# Mutating a nanobody against a Chitinophaga YCII-related protein

The target is a YCII-related domain-containing protein from Chitinophaga.

Target sequence: MNYGQPHGVLLFFNRGKNWSREDRMAYLAAQTAFYGQLQQQGKVLQTSRLVHEEGLFVSLSISSDTELCTILANDPAIQAEVSQVIHAVPVTF

Starting nanobody sequence: QVQLVESGGGLVRTGGSLRLSCAASGSNSNILMAKWYRQAPGLQREWIATILGRGSVEYASSVEGRFTGSRENEETVYLYLNNLEPEDTAVYYCEVFITKKKTPYWGQGTQVTVSS

Predicted complex (target, then binder):
Amino acid sequence: MNYGQPHGVLLFFNRGKNWSREDRMAYLAAQTAFYGQLQQQGKVLQTSRLVHEEGLFVSLSISSDTELCTILANDPAIQAEVSQVIHAVPVTF
Amino acid sequence: QVQLVESGGGLVRTGGSLRLSCAASGSNSNILMAKWYRQAPGLQREWIATILGRGSVEYASSVEGRFTGSRENEETVYLYLNNLEPEDTAVYYCEVFITKKKTPYWGQGTQVTVSS
Repeated sequence: MNYGQPHGVLLFFNRGKNWSREDRMAYLAAQTAFYGQLQQQGKVLQTSRLVHEEGLFVSLSISSDTELCTILANDPAIQAEVSQVIHAVPVTF
Repeated sequence: QVQLVESGGGLVRTGGSLRLSCAASGSNSNILMAKWYRQAPGLQREWIATILGRGSVEYASSVEGRFTGSRENEETVYLYLNNLEPEDTAVYYCEVFITKKKTPYWGQGTQVTVSS
């Protein structure tokens, strides 16, 4: 199964290459708000900041690779390279 | 402006190995997701692997265990083709989604030919 079919995906984030920037916490807060909006739309089932603050877990319901990539391309912490996806696990719900 | 170059194809005997490369160049060319496809003459394009993020890779069942995808750095991904068989003969393409871009980019393809 690839990411281009209707399914769930579990995303794990950690530090991106710009983690040391002074304004990183603003981007992490924006990232949390971004997935919070998606949760209100039913696209995110759960978001959890990991015990180590740089870590984030998001479970997504997606219909295609294009949707997944569009979501990730609009993630403000990914855009700023403060955060990156380190694991992505396709799942069924 | 982003350009993709696939390379590493060639002629190899059954049981051989090749390493394909997909490299993005240009400003802000960080790969978010890379997908490998192949297309043999007269057949539909077949998805074979997806690389997401730093190293998460999913494979089509037809190649699992024989092919290995990996990420070299933010701009380059590889596909290792092992234990090749004549049925693996195809043009191999990569499709990439770049960080900060909204559309995918495609390479020109690289020919893999496996002789018996």

All structures and binding outcomes here are predicted by computation, not measured.

## G53F

The first mutation, G53F in the nanobody's CDR2, is predicted to destabilize the complex. The glycine only grazes target V85, and with phenylalanine in its place the nanobody cannot be positioned reliably. A large ring may not fit here, or the loop may need glycine's backbone freedom. The parent sequence, meaning the best design so far and the basis for the next mutation, remains the starting one.

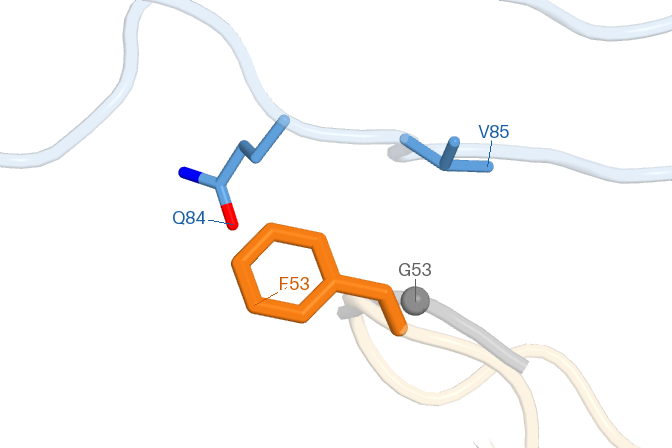
G53F laid onto the parent's pose near target Q84 and V85, with the old side chain in gray, the new one in orange and target residues in blue. Here and below, any dashes link polar atoms that lie close in one sampled model; the text goes by what most predictions agree on, which may be fewer bonds.

## T99L

In CDR3, T99L is predicted to stabilize the complex greatly. Threonine rests against target I78, while leucine reaches both I78 and A73. Nearby, binder F97 also gains contact with target A73, although binder M33 loses target L68.

A73 and I78 are nonpolar helical residues, so the likely explanation is that a longer, wholly hydrocarbon side chain covers them better than a short one carrying a hydroxyl. T99L joins the parent sequence.

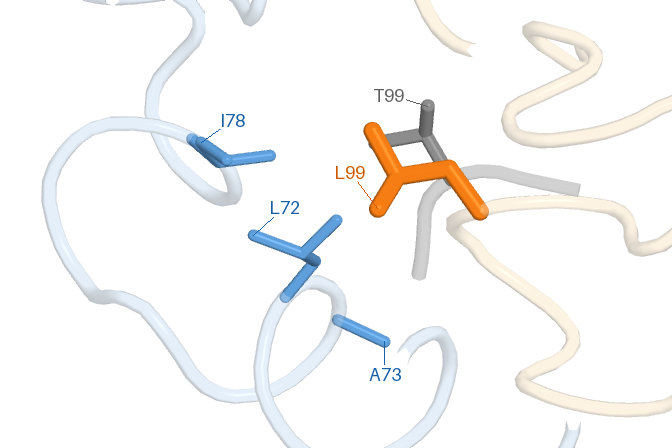
T99L beside target L72, A73 and I78.

## N30R

Placing N30R in CDR1 gives a complex predicted to be less stable. The parent's asparagine has no consistent partner, whereas arginine lies against target E81 and forms a salt bridge with it. Binder M33 regains target L68, and binder K35 adds a hydrogen bond to target N2.

However, binder F97 and K102 both lose their hold on target A73. Those losses may outweigh the gains, since a salt bridge exposed to water often adds little. The mutation is dropped.

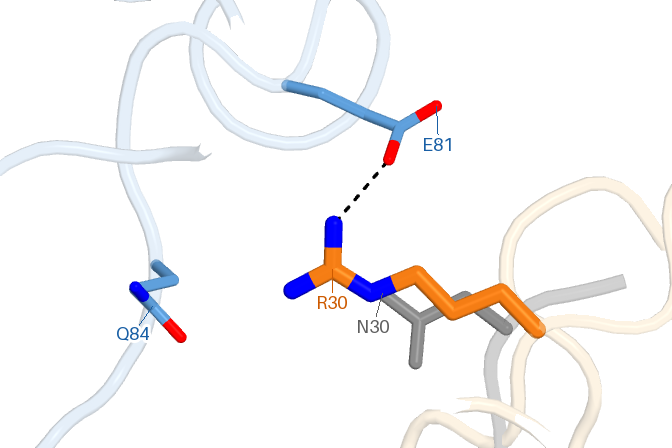
N30R with target E81 and Q84.

## M33E

M33E, also in CDR1, is predicted to destabilize the complex severely. Methionine sits against target D65 and C69, and the glutamate design yields no trustworthy binding geometry. Its contacts are therefore unknown, but a negative charge beside D65 would plausibly be repelled, and methionine's nonpolar contact with C69 would be hard to replace. The parent sequence keeps M33.

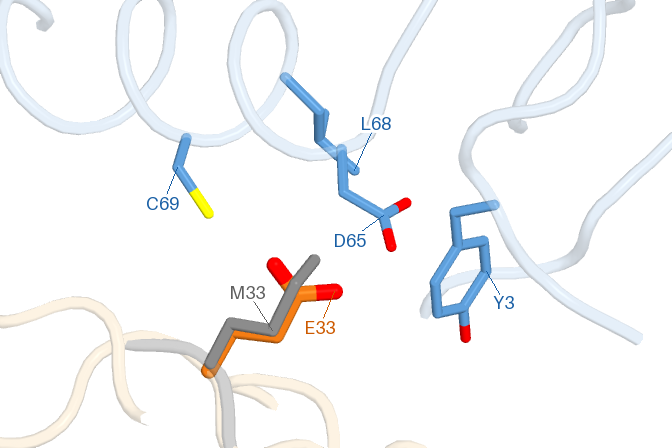
M33E laid onto the parent's pose, with target Y3, D65, L68 and C69.

## F97L

A large predicted destabilization follows from F97L in CDR3. The phenylalanine ring spans target C69 and A73, one helical turn apart, but with leucine the nanobody's placement becomes uncertain. Both side chains are hydrophobic, which suggests that the ring's reach or flat shape matters as well. F97 stays.

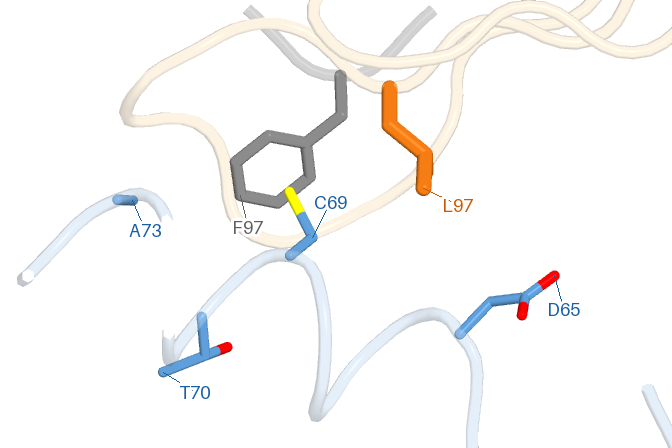
F97L with target D65, C69, T70 and A73.

## E58D

The CDR2 mutation E58D leaves predicted stability essentially unchanged. Glutamate leans on target P90, while aspartate, with the same charge and one less methylene, only brushes it. Close contact with P90 thus seems to contribute little. The parent sequence retains E58.

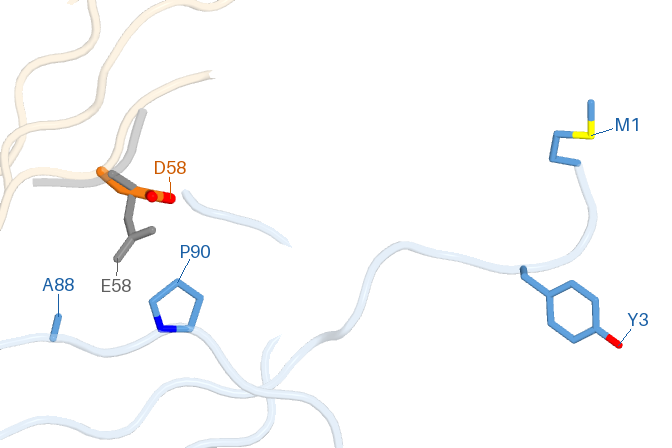
E58D near target M1, Y3, A88 and P90.

## L99R

L99R in CDR3 is predicted to destabilize the complex sharply. Arginine keeps leucine's contact with target I78 and adds a salt bridge to target E81, but gives up A73. Binder F97 also separates from A73, and the framework's E74 no longer lies against target K17. The new charge pair apparently cannot compensate for uncovering the nonpolar patch, and L99 is kept.

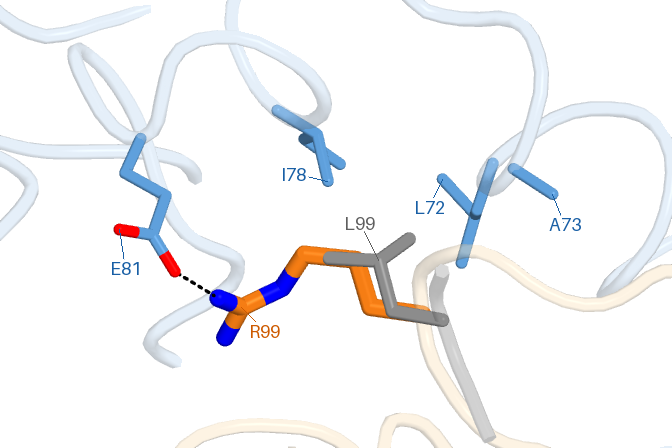
L99R with target L72, A73, I78 and E81.

## E58L

With E58L in CDR2, the complex is predicted to be much less stable. Leucine maintains the contact with target P90 and adds one with target Y3, so the contacts alone do not explain the result. Because aspartate is tolerated, one possibility is that this site needs a polar side chain that interacts well with water. The design is set aside.

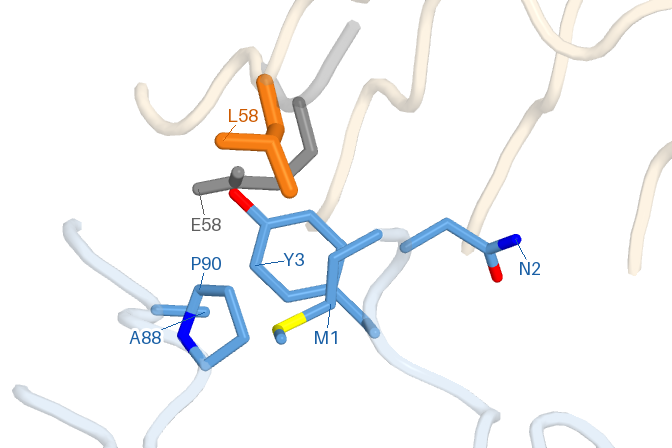
E58L among target M1, N2, Y3, A88 and P90.

## K100N

The CDR3 mutation K100N is predicted to destabilize the complex strongly. Little changes locally: lysine skims target Q79 and E81, and asparagine skims A73 and Q79. Elsewhere, binder L99 picks up target E81, but binder L32 loses target C69 and L72, and binder F97 loses A73. The cost may come from this wider loosening along the helix, though why asparagine would cause it is unclear. K100 remains.

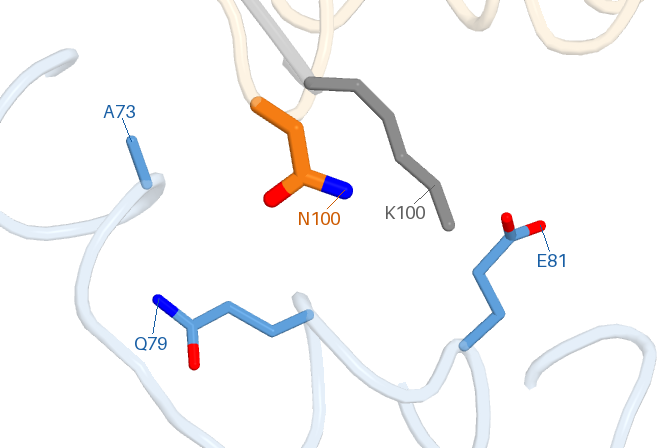
K100N with target A73, Q79 and E81.

## K100S

K100S is predicted to neither stabilize nor destabilize the complex appreciably. Serine gives up lysine's faint contacts and finds no lasting partner, while binder K35 gains a hydrogen bond to target N2. Lysine therefore looks dispensable, and the K100N result probably reflects something about asparagine more than the loss of charge. The parent sequence is unchanged.

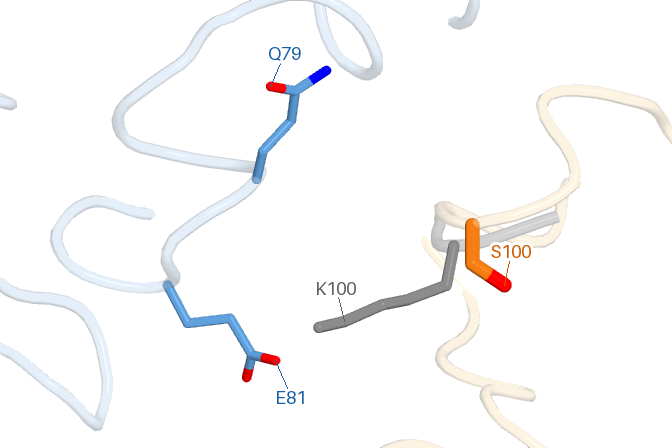
K100S near target Q79 and E81.

## P104F

Farther along CDR3, P104F is predicted to stabilize the complex. Proline makes no persistent contact with the target, whereas phenylalanine settles against target D65 and T66 at the start of the helix. The ring probably helps by covering additional surface while leaving the existing contacts intact. Even polar residues offer carbon atoms for a ring to rest on. The parent sequence now carries T99L+P104F.

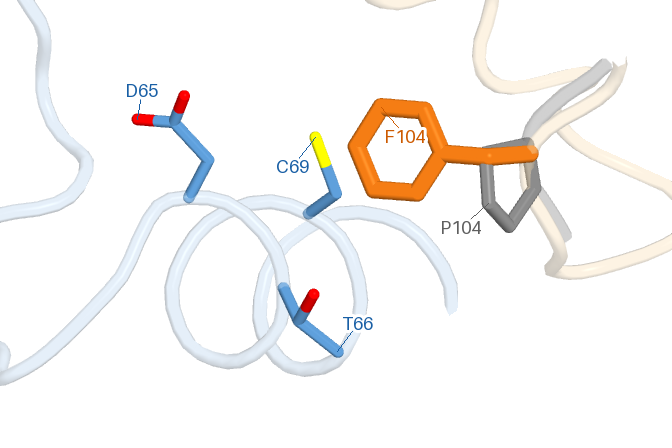
P104F beside target D65, T66 and C69.

## E58Q

Predicted stability holds about level with E58Q in CDR2. In the current parent, glutamate contacts target Y3 and P90. Glutamine keeps both and adds a hydrogen bond to the backbone of target A88, while binder L52 gains target V85.

The negative charge appears unnecessary, and the extra hydrogen bond may simply replace one made with water. E58Q is not carried forward.

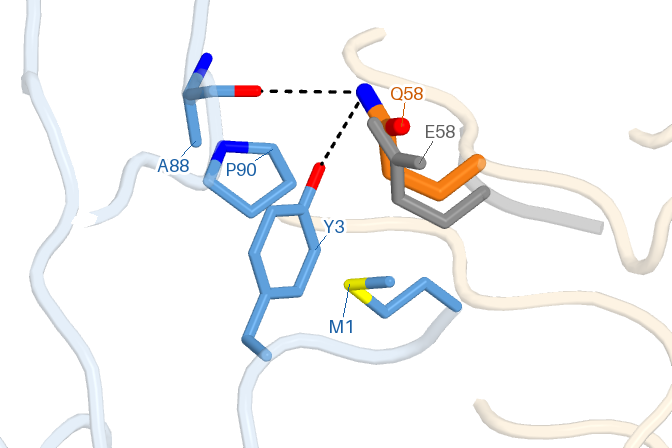
E58Q with target M1, Y3, A88 and P90.

## N30R in the T99L+P104F background

On this parent sequence, N30R has little effect on the complex's predicted stability. The CDR1 asparagine only just reaches target E81, and arginine again makes close contact and a salt bridge there. Meanwhile, binder K35 fits less snugly against target D65, and binder T50 and L52 lose target Y3.

In both backgrounds the salt bridge comes with losses elsewhere, which may be why it brings no net benefit. N30 stays.

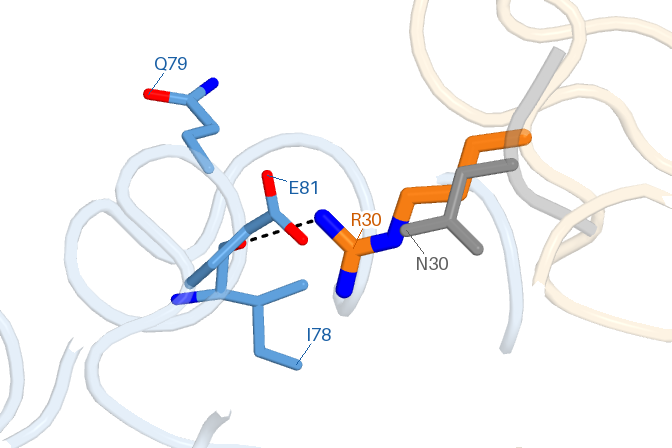
N30R near target I78, Q79 and E81.

## N28I

N28I in CDR1 is predicted to leave the complex about as stable as before. Neither asparagine nor isoleucine engages the target consistently, so the added hydrophobic group presumably has nothing to bury itself against. The mutation is not adopted.

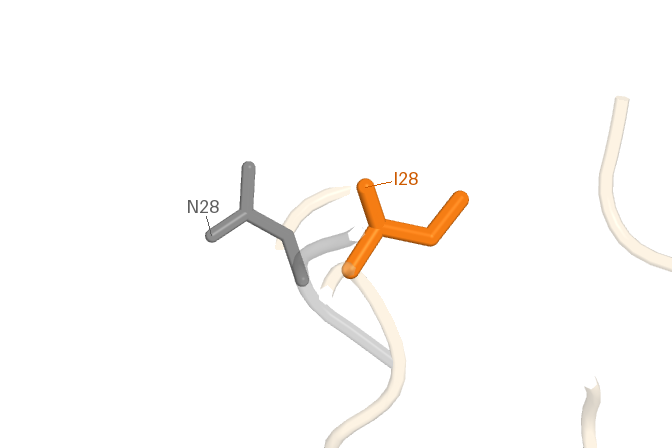
N28I, with no target residue close enough to be drawn.

## E58N

The E58N design is roughly neutral for predicted stability. Asparagine preserves this CDR2 position's contact with target P90 and trades glutamate's packing against target Y3 for a hydrogen bond to it. Aspartate, glutamine and asparagine are each tolerated in their respective parents, while leucine is not, suggesting that polarity matters more than charge or length. The parent sequence keeps E58.

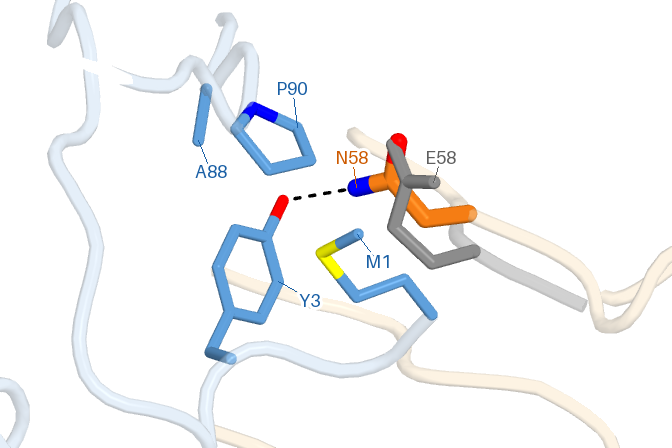
E58N beside target M1, Y3, A88 and P90.

## L32W

In CDR1, L32W is predicted to destabilize the complex greatly. Leucine nestles against target C69 and L72. Tryptophan keeps L72 but exchanges C69 for V85, and binder L99 also gains target L72.

CDR2 loses ground, however. Binder R54 gives up its contact with target Q84 and its backbone hydrogen bond to V85, and binder S56 parts from target H87. The bulky indole may be wedging that loop away from the target's strand. L32 is retained.

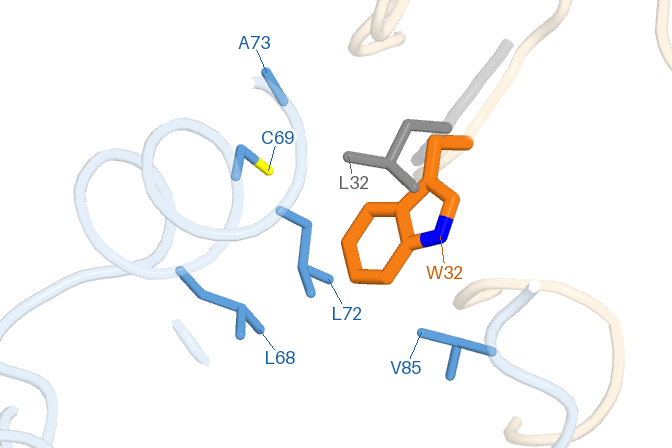
L32W among target L68, C69, L72, A73 and V85.

## T99L+P104F and what the target wants

The best design is T99L+P104F. It has a confidently modelled interface and is predicted to form a much more stable complex than the starting nanobody.

Final sequence: QVQLVESGGGLVRTGGSLRLSCAASGSNSNILMAKWYRQAPGLQREWIATILGRGSVEYASSVEGRFTGSRENEETVYLYLNNLEPEDTAVYYCEVFILKKKTFYWGQGTQVTVSS

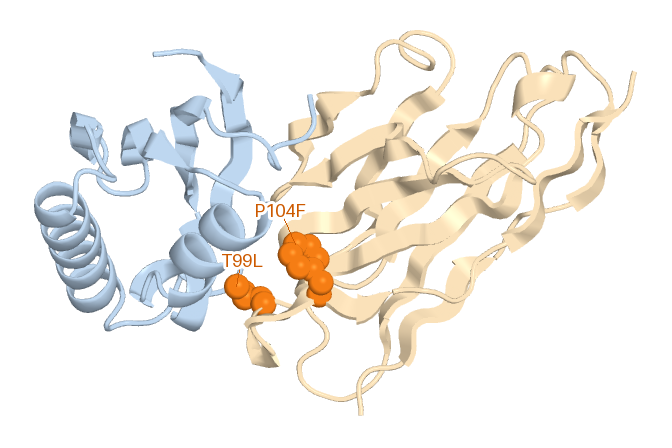
The whole final complex, with the target in pale blue, the binder in pale orange and the T99L+P104F side chains as orange spheres.

The predictions favor well-fitted nonpolar side chains along the target's helical surface from D65 to I78. On the binder, that means leucine at 32, methionine at 33, an aromatic ring at 97, leucine at 99 and phenylalanine at 104. Polar contacts accompany them: binder K35 forms a salt bridge with target D65, and binder K102 hydrogen-bonds to target N74.

The rest of the modelled interface relies on binder R54 and S56 hydrogen-bonding to the target's strand backbone at V85 and A88. Binder W47, T50 and L52 cover the target's N-terminal residues, and binder E74 pairs with target K17. These positions, like K35 and K102, are not mutated here, so their preferences remain open. Binder position 58 favors a polar residue, charged or not, and position 100 accepts lysine or serine but not asparagine.

The predictions argue against extra bulk at binder positions 32 and 53, an acid at 33, leucine at 58 or 97, and arginine at 99. New salt bridges to target E81 bring no predicted gain. What they favor is broader nonpolar coverage of the helical surface that leaves CDR2 seated on the strand.